Designing a nanobody against a Faecalibaculum PTS EIIB type-3 domain-containing protein

Target, the PTS EIIB type-3 domain-containing protein (possibly one domain of it): MRRQTAGFDREQSRRNAGCIHKDLAALHLDNVCISRKPGQEGMDICTDRYKAMISFHDDIIELYIEERLTGALVYYLHFETYDYEESMNNLRSFFDVLLERKPVPGTECTAAEGMRILICCTSGITSSMYAQILQEKLEPAGVQVDARSYMMLEPADDQYDLILLAPQIRYALPDLQAQYGSDKVHMISAMDFATGSWSGLPLVS

Starting nanobody, numbered sequentially along the chain: QLQLVESGGGLVQAGGSMRLSCAASRNIINYEMGWHRQAPGKQRELVAKILGLMTSYADSVKGRFTISRDNTKNTVYLQMNSLKVEDTAVYYCAALKVYNNRQYWGQGTQVTVSS

A model of the two together, with the target as the first chain:
Amino acid sequence: MRRQTAGFDREQSRRNAGCIHKDLAALHLDNVCISRKPGQEGMDICTDRYKAMISFHDDIIELYIEERLTGALVYYLHFETYDYEESMNNLRSFFDVLLERKPVPGTECTAAEGMRILICCTSGITSSMYAQILQEKLEPAGVQVDARSYMMLEPADDQYDLILLAPQIRYALPDLQAQYGSDKVHMISAMDFATGSWSGLPLVS
Amino acid sequence: QLQLVESGGGLVQAGGSMRLSCAASRNIINYEMGWHRQAPGKQRELVAKILGLMTSYADSVKGRFTISRDNTKNTVYLQMNSLKVEDTAVYYCAALKVYNNRQYWGQGTQVTVSS
Repeated sequence: MRRQTAGFDREQSRRNAGCIHKDLAALHLDNVCISRKPGQEGMDICTDRYKAMISFHDDIIELYIEERLTGALVYYLHFETYDYEESMNNLRSFFDVLLERKPVPGTECTAAEGMRILICCTSGITSSMYAQILQEKLEPAGVQVDARSYMMLEPADDQYDLILLAPQIRYALPDLQAQYGSDKVHMISAMDFATGSWSGLPLVS
Repeated sequence: QLQLVESGGGLVQAGGSMRLSCAASRNIINYEMGWHRQAPGKQRELVAKILGLMTSYADSVKGRFTISRDNTKNTVYLQMNSLKVEDTAVYYCAALKVYNNRQYWGQGTQVTVSS
């Protein structure tokens, strides 16, 4: 688990961020107000319904959307850019919400009674946010939802029924599926993670 | 349940500086933290907010005010420089829990800028 593609290819990650920044700096969208900040900080984007920000910090991108009338936070995603294709997938999900190409998914879910779920990310911070919301929804069914940094996974974590990976650690999917089983280890989509939803997860109804 | 307690307000001369603090009863990394203010006879307005590495400011305070946080102390700060009489208000700390959008407020701290 120590040997991660992102840690090895820091220079590629920075090049990817630079490429993405350049593409976004040239972005033109009809009926959308775009305001660019000096330097590499990113941009503000306004639509009729949403106020959004894209922020760059070295090889980290943050994506943020709030609803203008209510101030409600509807989308937040924080990721490193070592995987260009995954980074573009994250941006696609962001623009799908911002431009109203897709609705924000609903939060209805159920799971088998007593199920044990582990949420993993690069750090415990965002996975803890997601795990707490999911646990609040599933608490009546006696479901246990825990969060753990990818770096802190242990062999005993095989005792979970599901191990769900945040979008930021998609690169770890093959290794974790080999270690814990491909039927146990699944990705949380960028859309679900960023909006606090679980429409694509293998939870029972 | 998140409790927020503001401190650091008081009287200051125009052109001066002041630092507000907001102590949270638990870890704030999972919250969008913010400062709002309400001047006499006016509606409460957003001053600054912070989530992750992102910050945002009202136009009236850009370049003069800085929001920051110290996650090891569960504390959010508002550094206010080049203060103006128009900055006189009660300043409130606010927290918005990511994903469920539950909002929490402090009791407020008075800032008075004299000329």

All structures and binding outcomes here are computed predictions, not experimental measurements.

1. What happens with E32D, Y99H and N101R? In the binder's CDR1 loop, E32 hydrogen-bonds to target Y64. In CDR3, Y99 lies against target I133 and A194 to G196, while N101 bonds to the backbone of target L73. Result: Predicted binding is far weaker. The nanobody cannot be placed reliably, so contacts cannot tell us which substitution is responsible.

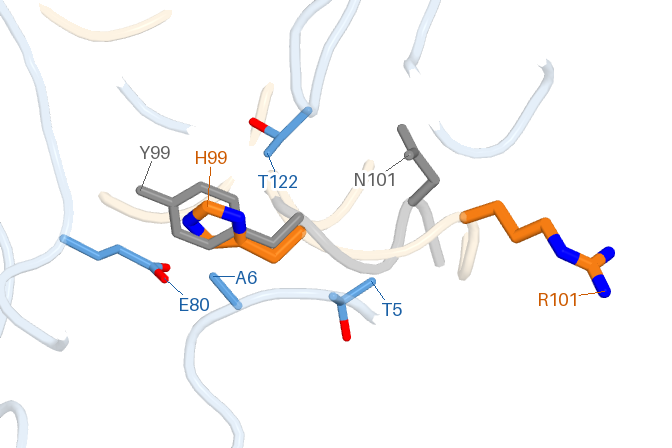
Y99H and N101R near target T5, A6, E80 and T122, with the old binder overlaid on the new pose (old side chains gray, new ones orange, target residues blue). Dashes in these pictures mark polar contacts in a single prediction; the text counts only contacts that most of the models share.

2. How does the starting design respond to L53H and Y99F? Binder L53, in CDR2, touches target H57, I60 and E62, and binder Y99 hydrogen-bonds to the backbone of target F193. Result: Predicted binding is about the same, and the baseline stays. H53 keeps target H57 and the backbone bond to E62. F99 loses its hydrogen bond but adds target V74 and Y75, which may compensate.

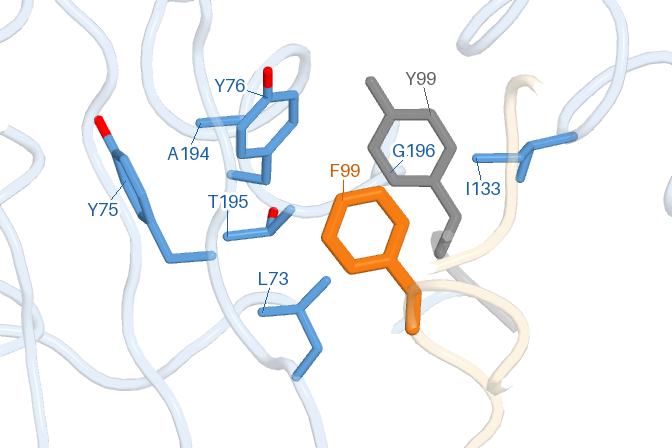
Y99F among target Y75, I133 and A194 to G196.

3. What about three aromatic rings, N30Y, E32W and N101H? The original residues rest against target M129, Y64 and A72, respectively. Result: This candidate is a far poorer predicted binder, with no dependable placement. The added bulk may crowd the interface.

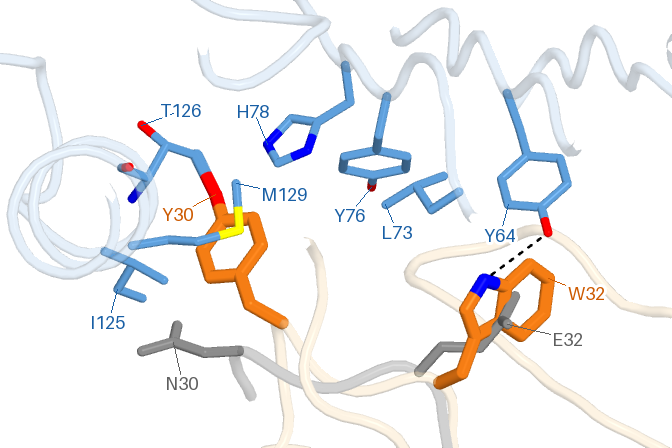
N30Y and E32W near target Y64, L73 and M129.

4. Suppose we pair N30I with L51P? Binder N30 meets target M129, and L51, in CDR2, sits against target Y64 and Y76. Result: The pair underperforms badly in silico, and its binding geometry is uncertain. Proline might distort CDR2, but its effect is not isolated.

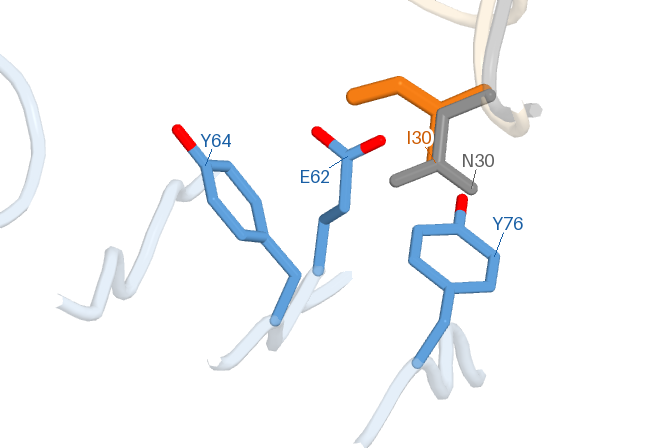
N30I near target E62, Y64 and Y76, with the old binder overlaid on the new pose.

5. What do L96I and V98L do in CDR3? Binder L96 only grazes target G71 and L73, while V98 contacts target L73 and M129. Result: Predicted binding is stronger, and this becomes the baseline. Both new side chains rest on target L73, as does binder E32. Binder N30 gains target I133 and a hydrogen bond to the M129 backbone. A closer hydrophobic fit around L73 is a plausible reason.

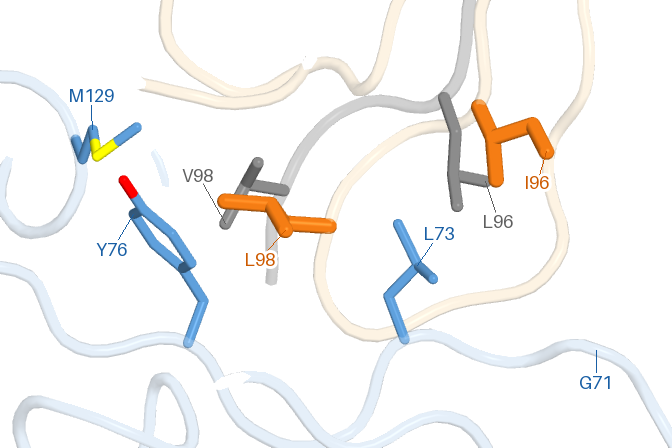
V98L and L96I beside target G71, L73, Y76 and M129.

6. Where do I29F and Y99L take us? Binder I29, in CDR1, touches the target's helical I125 and M129. Binder Y99 now covers target V74, I133 and A194 to G196, bonding to the L73 and A194 backbones. Result: The candidate is predicted to bind far worse than the baseline. No trustworthy structure emerges to explain why.

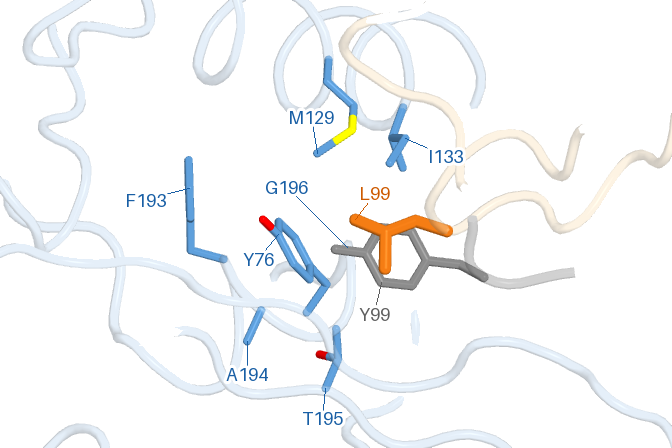
Y99L near target I133 and F193 to G196.

7. And L53I with Y99W? Binder L53 contacts target H57, I60, E62 and H78, and Y99 occupies the patch around target I133. Result: Together they are predicted to weaken binding greatly. W99 keeps the old contacts and adds target M129 and Y130, while I53 loses target H78 and binder M54 loses target S55. These shifts hardly explain so large a drop, but they show that added contact does not guarantee improvement.

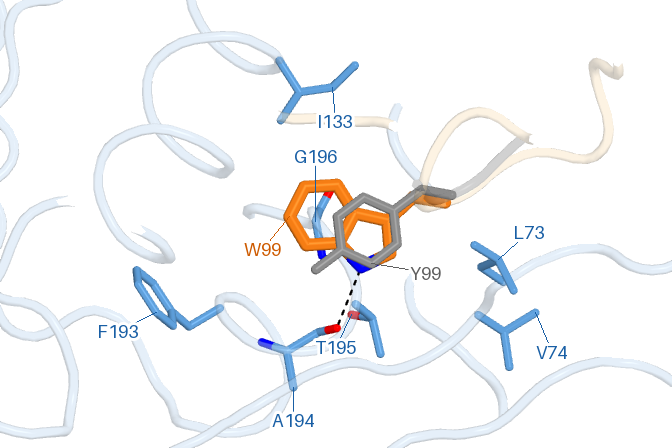
Y99W among target L73, V74, I133 and F193 to G196.

8. What follows from M54H plus the reversal L98V? Binder M54, in CDR2, spans the target's strand residues M53, S55, E62 and Y64, and L98 touches target L73. Result: Predicted binding is much weaker, with no settled arrangement. Valine is compatible with the starting interface, so suspicion falls on losing the flexible methionine, though this is unproven.

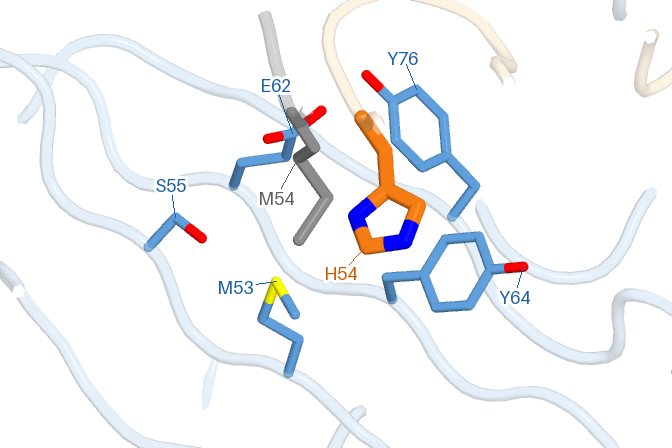
M54H beside target M53, S55, E62 and Y64.

9. How do I29W, N30G and L53A fare, enlarging one side chain and trimming two? Binder I29 and N30 share target M129, and L53 lies by target H57 and E62. Result: The candidate underperforms heavily in silico. Its position is unresolved, so crowding cannot be distinguished from lost packing.

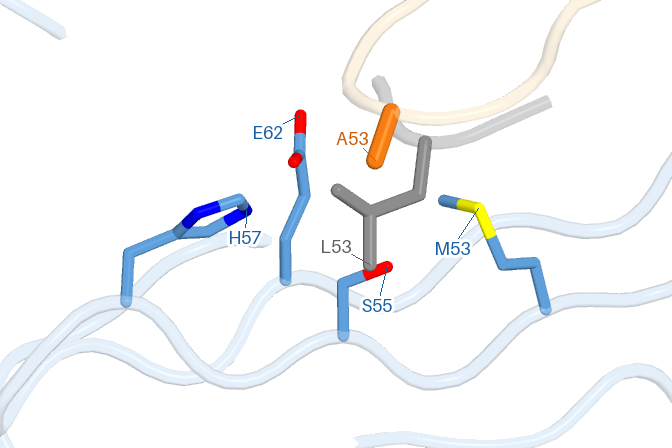
L53A near target M53, S55, H57 and E62, with the old binder overlaid on the new pose.

10. What would you expect from K49N and M54H in CDR2? Binder K49 forms a salt bridge with target E66, and M54 lies across the strands at target M53 and Y64. Result: This is a much poorer predicted binder, without a reliable pose. Asparagine cannot supply the salt bridge's positive charge, and histidine may fit poorly in place of methionine. Either could matter.

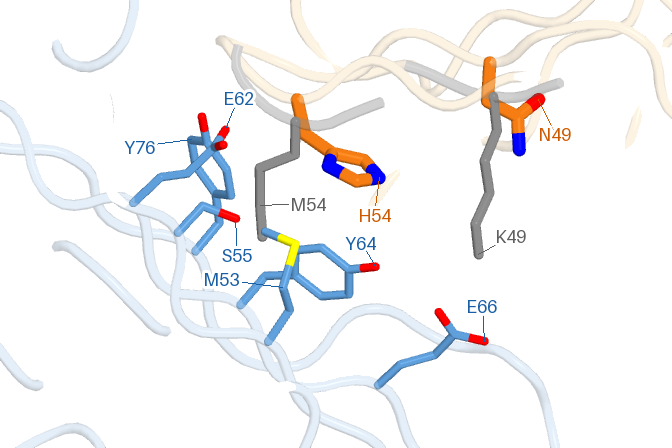
M54H and K49N near target M53, E62, Y64 and E66.

11. What if we make N30S, K97P and Y99G? Binder N30 bonds to the backbone of target M129, K97 in CDR3 forms a salt bridge with target E136, and Y99 covers the patch around target I133. Result: The candidate is predicted to bind better and becomes the baseline. P97 gives up the salt bridge, and G99 retains only its backbone bond to target L73. However, S30 and the backbone of binder N27 hydrogen-bond to target Q132, and binder Y31 bonds to target E136. In this design, binder L98 also reaches target V74, Y75, I133 and T195. The loops may have resettled, with leucine covering part of the tyrosine's patch, but no single substitution can take the credit.

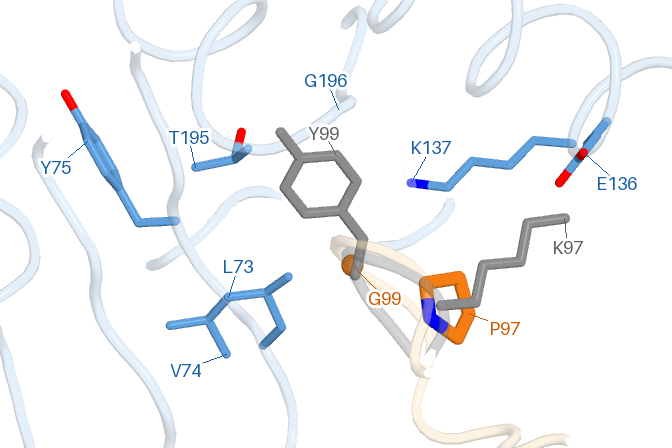
Y99G and K97P near target L73, V74, E136 and T195.

12. How about N27H and Y31D in CDR1? Binder N27 bonds through its backbone to target Q132, and Y31 bonds to target E136. Result: Predicted binding is far weaker, and the complex is poorly defined. Aspartate may be repelled by E136, where tyrosine can donate a hydrogen bond.

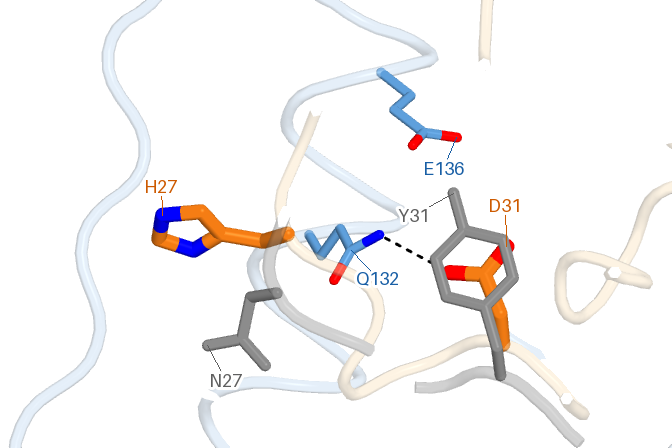
N27H and Y31D beside target Q132 and E136.

13. What comes of I29D, E32F and N100E? Binder I29 touches target M129, E32 bonds to target Y64, and N100 in CDR3 brushes target L73. Result: The trio is predicted to weaken binding sharply and yields no credible placement. A charge beside nonpolar M129, or the loss of a hydrogen-bond partner for Y64, could contribute.

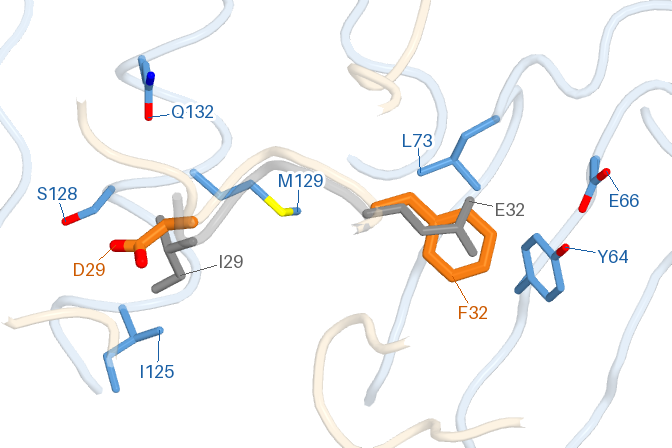
E32F and I29D near target Y64, E66, I125 and M129.

14. Which way do R26H and M54K move things? Binder R26, in CDR1, makes a salt bridge with target E136, and M54 contacts target M53, S55, E62 and Y64. Result: The candidate is predicted to bind much worse. H26 has no lasting target contact, K54 keeps only target M53, and binder L53 loses target I60. The missing salt bridge and reduced strand packing are both plausible causes.

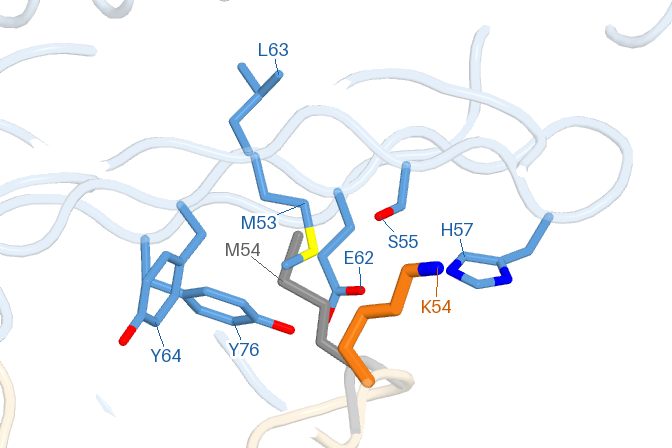
M54K near target M53, S55, E62 and Y64.

15. What if two leucines turn polar, through L53S and L98Q? Binder L53 touches target H57, I60, E62 and H78, while L98 touches target L73, V74, Y75, I133 and T195. Result: Predicted binding is weaker, so the baseline holds. S53 hydrogen-bonds to target E62, and Q98 to the backbones of target V74 and A194. These bonds apparently fail to repay the reduced hydrophobic packing and binder M54's lost backbone bond to target E62.

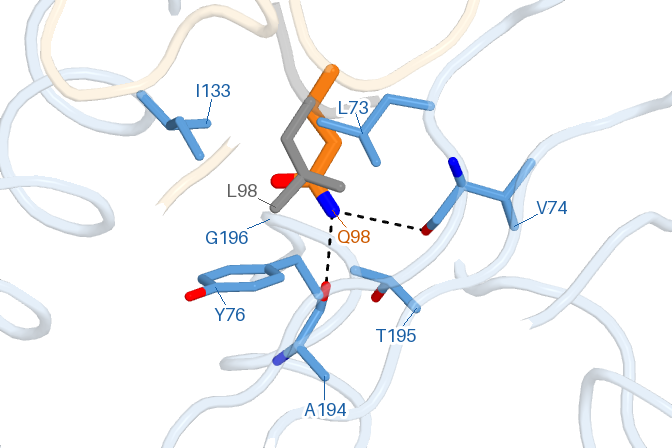
L98Q among target L73, V74, I133, A194 and T195.

16. What about E32Q with the reversal I96L? Binder E32 bonds to target Y64 but sits near the similarly charged target E66, and I96 now only skims target G71 and L73. Result: The candidate outperforms the baseline in silico, and both substitutions are kept. Q32 preserves the Y64 bond, L96 rests against target L73, and binder I29 and N101 gain target S128 and A72, respectively. Relief of charge repulsion and closer packing may both help.

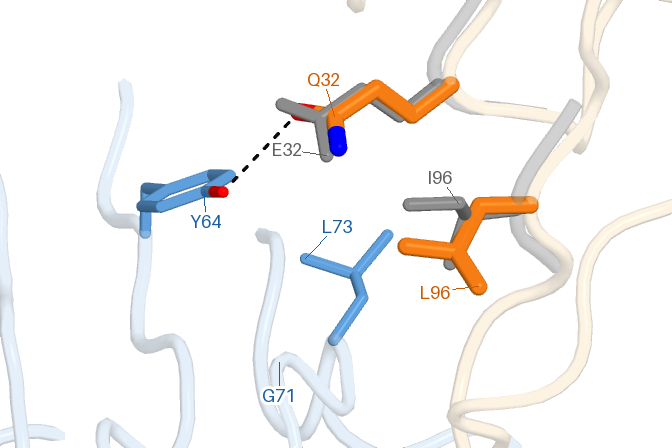
E32Q and I96L beside target Y64, G71 and L73.

Candidate 16 is the best overall and a far better predicted binder than the start, with a confidently modelled interface. It carries N30S, E32Q, K97P, V98L and Y99G.

Final sequence: QLQLVESGGGLVQAGGSMRLSCAASRNIISYQMGWHRQAPGKQRELVAKILGLMTSYADSVKGRFTISRDNTKNTVYLQMNSLKVEDTAVYYCAALPLGNNRQYWGQGTQVTVSS

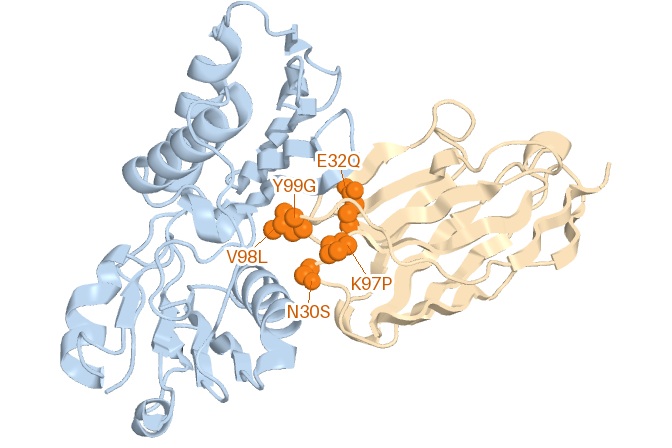
The final complex, with the target pale blue, the binder pale orange and side chains that differ from the start as orange spheres.

So what does this target want from a binder? Along its strands, the predictions favor hydrophobic side chains at binder L51, L53 and M54. They also favor positive K49 opposite target E66, with neutral Q32 bonding to target Y64.

In CDR3, they favor leucines at 96 and 98 around target L73, with L98 extending to target I133 and T195. Binder G99 and N100 hold L73 through backbone hydrogen bonds, so a ring at 99 appears unnecessary alongside P97 and S30. In CDR1, they favor nonpolar I29 against target M129, small polar S30 at target Q132, and the hydrogen-bond donor Y31 at target E136.

The predictions disfavor candidates with histidine or lysine at binder position 54, aromatic bulk at 29, 30 or 32, aspartate at 29 or 31, or polar replacements for both L53 and L98. Each of these changes is tested alongside others, so the preferences at individual positions remain inferences.